Side-chain preferences of a minibinder against Sulfitobacter PilZ

The surface that the binder covered on the pilus assembly protein PilZ from Sulfitobacter consisted of a largely hydrophobic patch of β-strands and the loops around it, including one rich in serine and alanine. Variants of a 94-residue minibinder were compared at this site. All structures and binding effects described here were predicted by computation, and none was measured.

Target sequence: MATEHDGTPTPPEVSENATESARLPRTALLGVFGSSAAPSALILLPRGDTQTVSVGDTVAGGRVEAIGDDRVVLSRMGRQQILRLPAG

Starting binder sequence: HNNVKLDYKVRWAPGALEKPLSFKEIIELGMIMVALLVKDSGASTKRAFRRFYRKFKRKLKKRKPGQTIDEIFNEAFNELKKELEKEIKKELAQ

Modelled complex:
């Protein structure tokens, strides 16, 4: 795939037919791993960086409350957010 | 016991190791996972990681069409895990 871009920011070329509602979360769960007693998770952050976390760590402004086989529970400002692995 | 198994599981989102991570970041992830794998086992983390790295690099070089980095990573990691389980079993049998 030969992608040619000359550094000119052309809006159509930046591809945003964003009207499609491709609502991919900027913070995402990439994987879970480790022992049953001490699981860890790999989290994709909004800037494209990743972070490995365990229960009690802070990521994306939230505290990791639990790491399951296919999900991570974060707590932020008294609210819970669940990140799930995609099916498949 | 009959079979020694290290309590370690891994599950990735499809393509998780293809897009968001550089090679350096994938290798750093491997170091973390190997360290956790050998925790409390008596195996050297440094030596176990070298074994993982060699396996991963070899499998990556022989990557087949359609094979993802996540699959290659898991193959290398699981080979190491099985080798360690055999070595621990051998030590317990002596």
């Amino acid at each position: 795939m030969a992608t040619e871009h000359d550094g000119t920011p052309t809006p159509p070329e930046v591809s945003e037919n964003a009207t499609e509602s491709a609502r991919l979360p900027r913070t995402a769960l990439l994987g879970v791993f480790g022992s049953s007693a001490a699981p860890s998770a790999l989290i994709l952050l909004p800037r494209g960086d990743t972070q490995t976390v365990s229960v009690g760590d802070t990521v994306a402004g939230g505290r990791v409350e639990a790491i399951g086989d296919d999900r991570v529970v974060l707590s932020r400002m008294g609210r819970q957010q669940i990140l799930r692995l995609p099916a498949g | 016991h009959n079979n020694v198994k290290l309590d370690y599981k891994v599950r990735w989102a499809p393509g998780a190791l293809e897009k968001p991570l550089s090679f350096k970041e994938i290798i750093e992830l491997g170091m973390i996972m190997v360290a956790l794998l050998v925790k409390d086992s008596g195996a050297s983390t440094k030596r176990a990681f070298r074994r993982f790295y060699r396996k991963f690099k070899r499998k990556l070089k022989k990557r087949k069409p359609g094979q993802t980095i996540d699959e290659i990573f898991n193959e290398a990691f699981n080979e190491l895990k099985k080798e360690l389980e055999k070595e621990i079993k051998k030590e317990l049998a002596q």

In the starting model, binder Lys9, Arg11 and Ala13 formed backbone hydrogen bonds with target Gly34, Val32 and Leu30, respectively. Binder Tyr8, Val10 and Trp12 gathered around target Phe33, joined by Leu29, Met33 and Leu36 from the binder's second helix. Each round modified the running best, initially this design.

The first round, D7L/A13R/A16I, was flagged for a possible large loss of affinity. Binder Asp7 had hydrogen-bonded to target Ser36, while Ala13 and Ala16 had rested against target Leu30. The variant could not be placed reliably, so its contacts were unknown and no single substitution could be blamed. The starting design was retained.

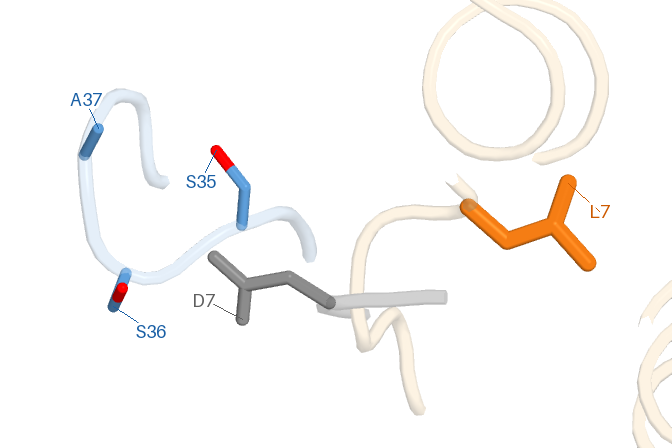
D7L near target Ser35 and Ser36, overlaid on the earlier pose, with the old side chain in gray, the new in orange and target residues in blue. Here and below, any dashes link polar atoms that lie close in one sampled model; the text goes by what most predictions agree on, which may be fewer bonds.

With L36M/K89E, the complex was predicted to be tighter than with the running best. Binder Met36 lay against target Phe33 as leucine had, position 89 in the fourth helix made no lasting contact before or after, and binder Pro14 gained contact with target Pro86. Flexible methionine may have fitted the ring better, although its effect was not isolated. Both substitutions were carried forward.

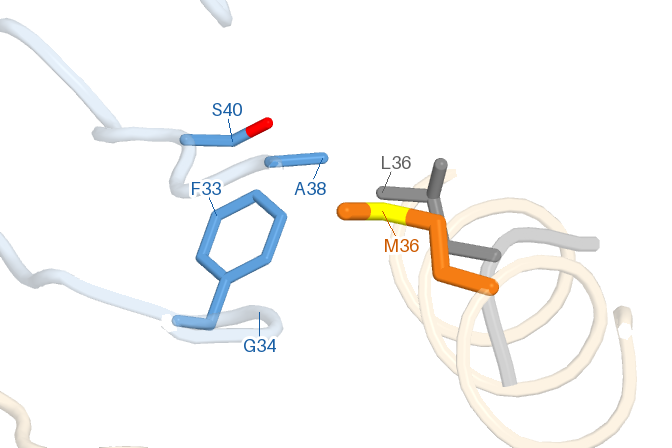
L36M with target Phe33, Gly34, Ala38 and Ser40.

The binder with D7N/K9S/I32W roughly matched the running best in predicted binding and was set aside. Asn7 kept a hydrogen bond to target Ser36 but lost the one to its backbone, and Ser9 preserved the main-chain bond to target Gly34. In the second helix, Trp32 engaged target Phe33 more fully than isoleucine had, while binder Met36 lost that contact, so gains and losses may have cancelled.

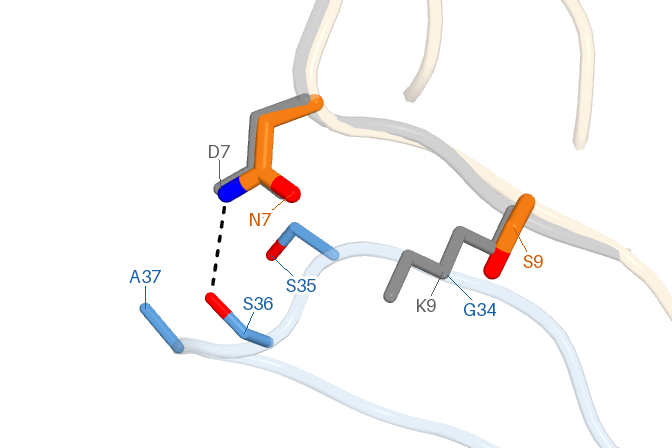
D7N and K9S near target Gly34, Ser35 and Ser36, with the old binder overlaid on the new pose.

Y8G/V10L/L29E severely impaired modelled binding and was discarded. The three original residues had all touched target Phe33, from a loop, a strand and a helix. No dependable complex emerged, but removing an aromatic ring and bringing a charge into this hydrophobic cluster were both plausible causes.

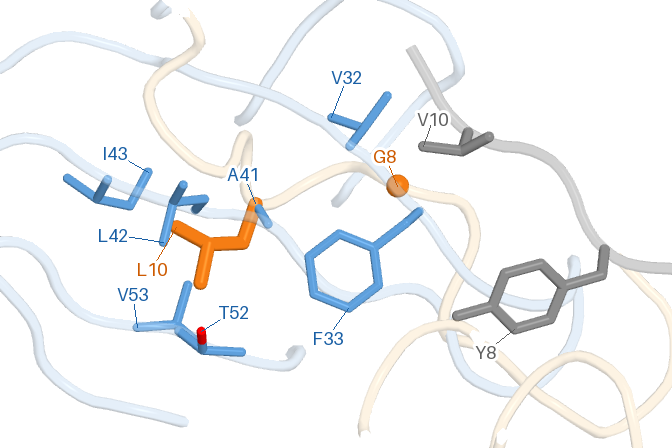
V10L and Y8G overlaid on the earlier pose, with target Val32, Phe33 and Leu42.

D7N/R11N was expected to leave the binder far less able to bind, and it was not kept. Binder Asp7 had bonded to target Ser36, and Arg11 to the backbone of target Val32, but the variant's position was uncertain. Since Asn7 had been tolerated in another combination, suspicion fell on Asn11, whose low strand propensity might have disturbed the backbone pairing.

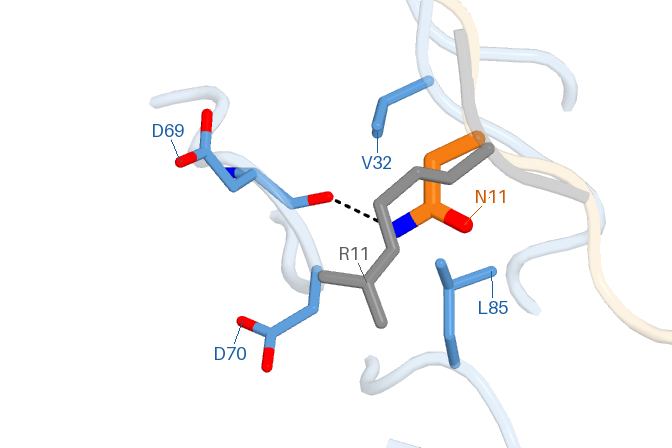
R11N with target Val32, Asp69, Asp70 and Leu85.

The D7K/Y8G/L21V mutant looked like a long step backward in the prediction and was dropped. These binder loop positions had contacted target Ser35 and Ser36, Phe33 and Gly34, and Leu42 and Thr50, respectively. Without a trustworthy bound structure the loss could not be traced, although glycine at position 8 had again accompanied a poor result.

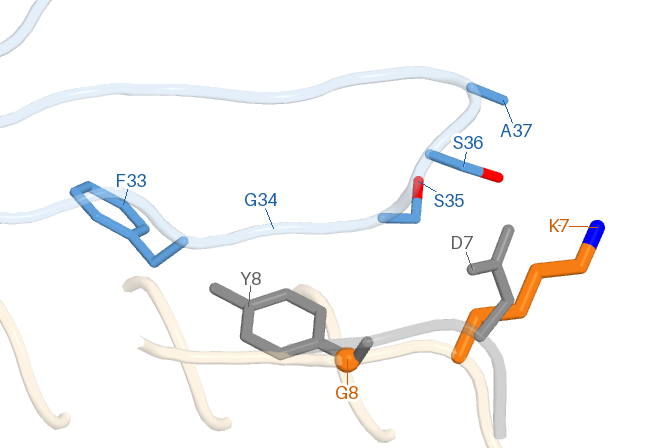
D7K and Y8G beside target residues Phe33 through Ala37.

D7Y/A13G raised a flag for a possible steep fall in affinity, leaving the running best unchanged. The model settled on no clear binding arrangement. Tyrosine may have forfeited the aspartate's hydrogen bonds to target Ser36, while glycine removed the methyl group beside target Leu30 and Pro86 and may have loosened the backbone.

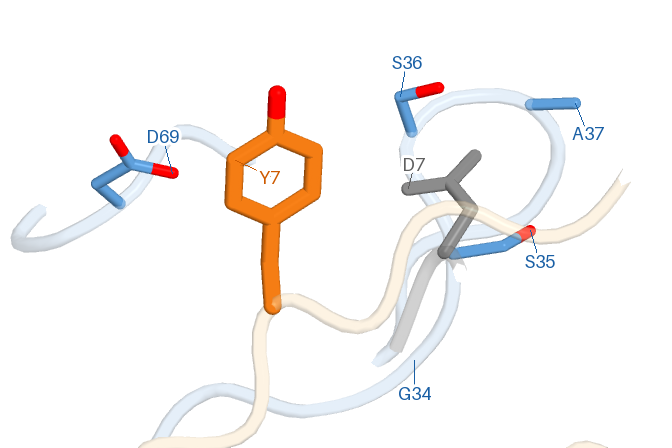
D7Y overlaid on the earlier pose, near target Ser35, Ser36 and Asp69.

The complex bearing Y8F was computed to be much tighter than that of the running best. In the loop preceding the binder's strand, Phe8 lay against target Phe33 and Gly34 just as tyrosine had, so the contacts did not explain the gain. Only a hydroxyl had been removed, suggesting that the site preferred a wholly nonpolar ring. Phe8 was carried forward.

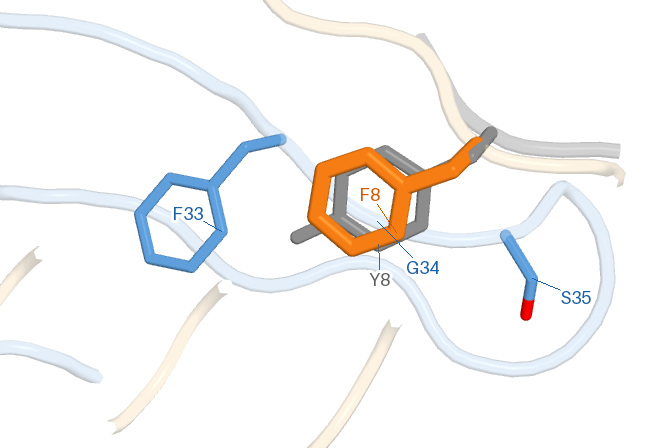
Y8F with target Phe33, Gly34 and Ser35.

The binder with A13R/K46R was predicted to fall far short of the running best and was not retained. Binder Ala13 had nestled against target Leu30 and Pro86, whereas Lys46, in the third helix, had made no persistent contact. The variant could not be positioned with confidence. Arg13, shared with the first round, was the likelier cause, perhaps because it brought charge to a nonpolar spot.

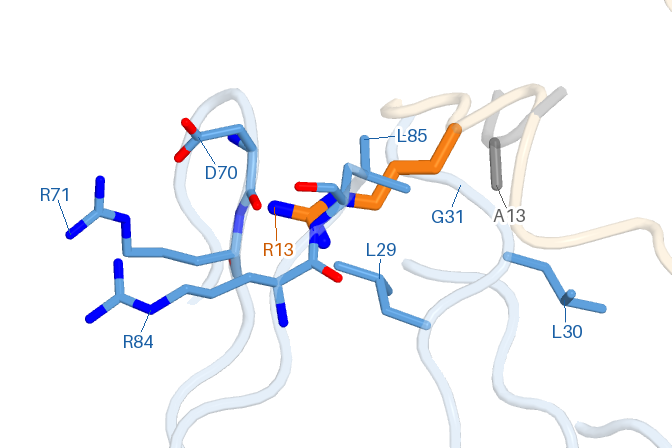
A13R overlaid on the earlier pose, with target Leu29, Leu30, Arg84 and Leu85.

V10I/P20Y/I32L improved predicted binding. In the binder's first helix, Tyr20 kept proline's contact with target Leu30 and also reached Leu44. Binder Leu32 settled against target Phe33 and Thr52, which isoleucine had only grazed, whereas Ile10 touched Phe33 more lightly than valine had. Broader hydrophobic coverage was a reasonable explanation, though the contributions could not be separated. All three substitutions entered the running best.

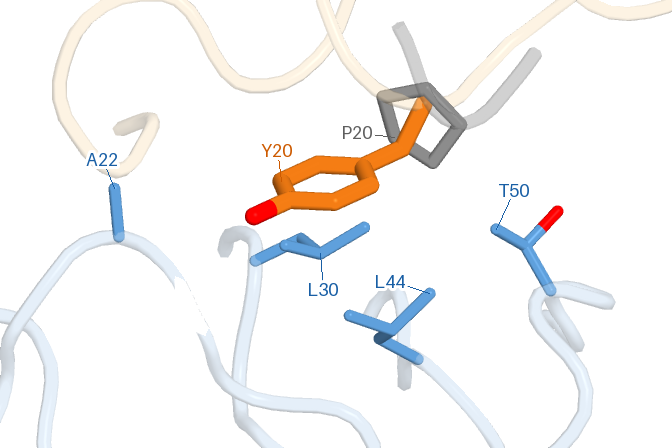
P20Y with target Ala22, Leu30, Leu44 and Thr50.

F8L/A16G was expected to leave the binder less able to bind and was set aside. Leu8 still met target Gly34 but lost the ring's contact with Phe33, and Gly16 scarcely reached target Leu30, where alanine had rested. Both substitutions reduced nonpolar packing, and glycine may also have destabilized the first helix.

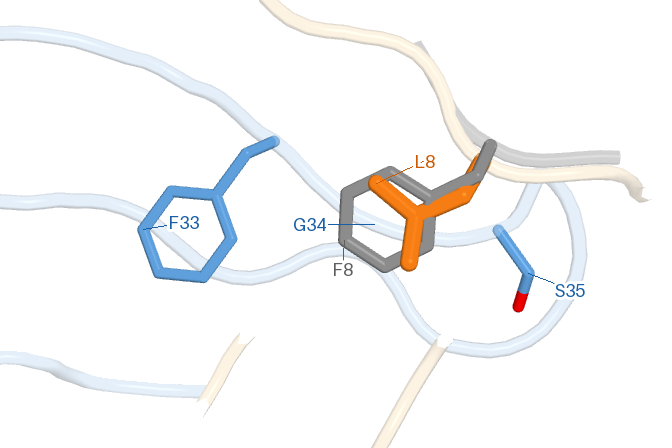
F8L with target Phe33, Gly34 and Ser35.

W12I/P14F/L21H looked like a step backward in the model and was not adopted. Binder Trp12 had spanned target Gly31, Phe33 and Leu42, whereas Ile12 merely brushed Leu30 and Gly31. Phe14 lost proline's contacts with target Pro86 and Gly88, and His21 gained a hydrogen bond to target Thr50 but gave up Leu42. That bond and closer contact between binder Ile10 and target Phe33 apparently did not repay the lost packing.

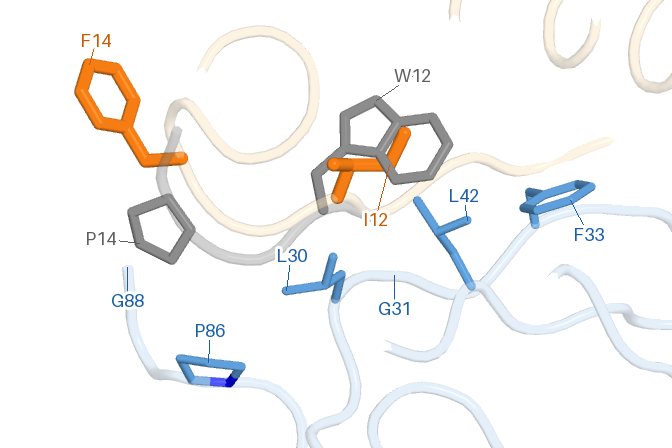
W12I and P14F with target Gly31, Phe33, Leu42, Pro86 and Gly88.

A13Y registered as possibly neutral for predicted affinity, and alanine was kept. Binder Tyr13 preserved the backbone bond to target Leu30 and the packing against Leu30 and Pro86. The position could evidently accommodate a large residue, which made bulk alone an unlikely explanation for the arginine variants.

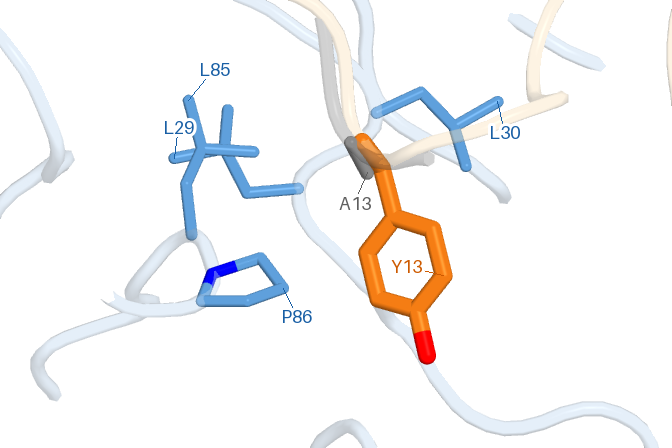
A13Y with target Leu29, Leu30, Leu85 and Pro86.

With R11H, the modelled complex was about as tight as before, and arginine stayed. Binder His11 maintained the strand's backbone bond to target Val32, while its packing shifted from target Leu85 to Val32 and Asp69. The pairing may have mattered more than which neighbor the side chain touched.

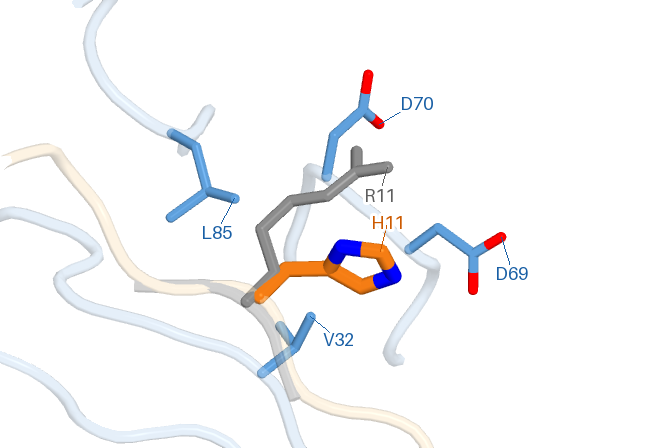
R11H with target Val32, Asp69, Asp70 and Leu85.

The binder with D7E was predicted to be about level with the running best and did not replace it. Glu7 reproduced the aspartate's contact with target Ser35 and its hydrogen bonds to Ser36, suggesting that this polar loop accepted a carboxylate at either length.

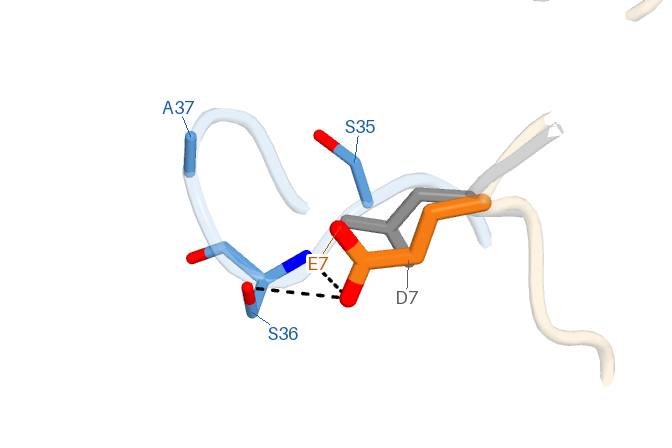
D7E with target Ser35, Ser36 and Ala37.

F8T/K9L/R11W greatly impaired computed binding and was discarded. Thr8 lost target Phe33 and only skimmed Gly34 and Ser35. Leu9 and Trp11 kept their backbone bonds, with Leu9 adding contacts to target Phe33, Ser35 and Ser36, and Trp11 exchanging target Leu85 for Asp69. Binder Asp7 and Met36 gained packing against target Ser36 and Gly34, respectively, while Leu32 left target Thr52. Loss of the Phe8 ring may have outweighed the additions, although it was not tested alone.

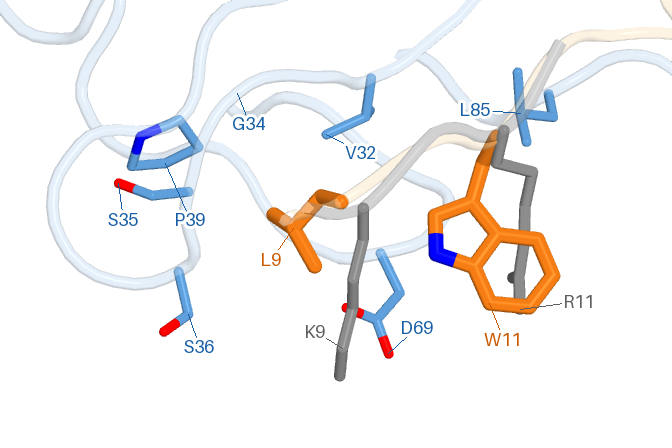
R11W and K9L with target Val32, Gly34, Ser35, Ser36, Asp69 and Leu85.

The best design overall carried Y8F/V10I/P20Y/I32L/L36M/K89E. It ranked far above the start in predicted binding, and its interface was modelled with confidence.

Final binder sequence: HNNVKLDFKIRWAPGALEKYLSFKEIIELGMLMVAMLVKDSGASTKRAFRRFYRKFKRKLKKRKPGQTIDEIFNEAFNELKKELEKEIEKELAQ

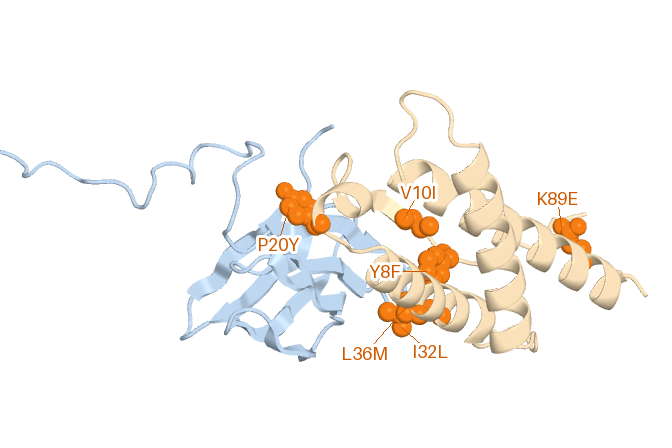
The whole final complex, with the target in pale blue, the binder in pale orange and side chains that differ from the start as orange spheres.

Taken together, the predictions favored a binder that paired its backbone at positions 9, 11 and 13 with the target and surrounded target Phe33 with nonpolar side chains. Phenylalanine at binder position 8 was the clearest preference, supported by Trp12 and by the helical Leu29, Leu32, Met33 and Met36. Binder Pro14, Ala16, Tyr20 and Leu21 extended the packing over target Pro86, Leu30, Leu44 and Leu42, although these positions were varied only in combination. A hydrogen-bond acceptor such as aspartate or glutamate suited position 7, and His11 and Tyr13 were tolerated without benefit.

The predictions disfavored variants with a small or aliphatic residue at binder position 8 or with less packing at positions 12, 14, 16 and 21. They also argued against asparagine at 11, arginine or glycine at 13 and glutamate at 29, with the caution that each of these warnings rested on substitutions made together with others.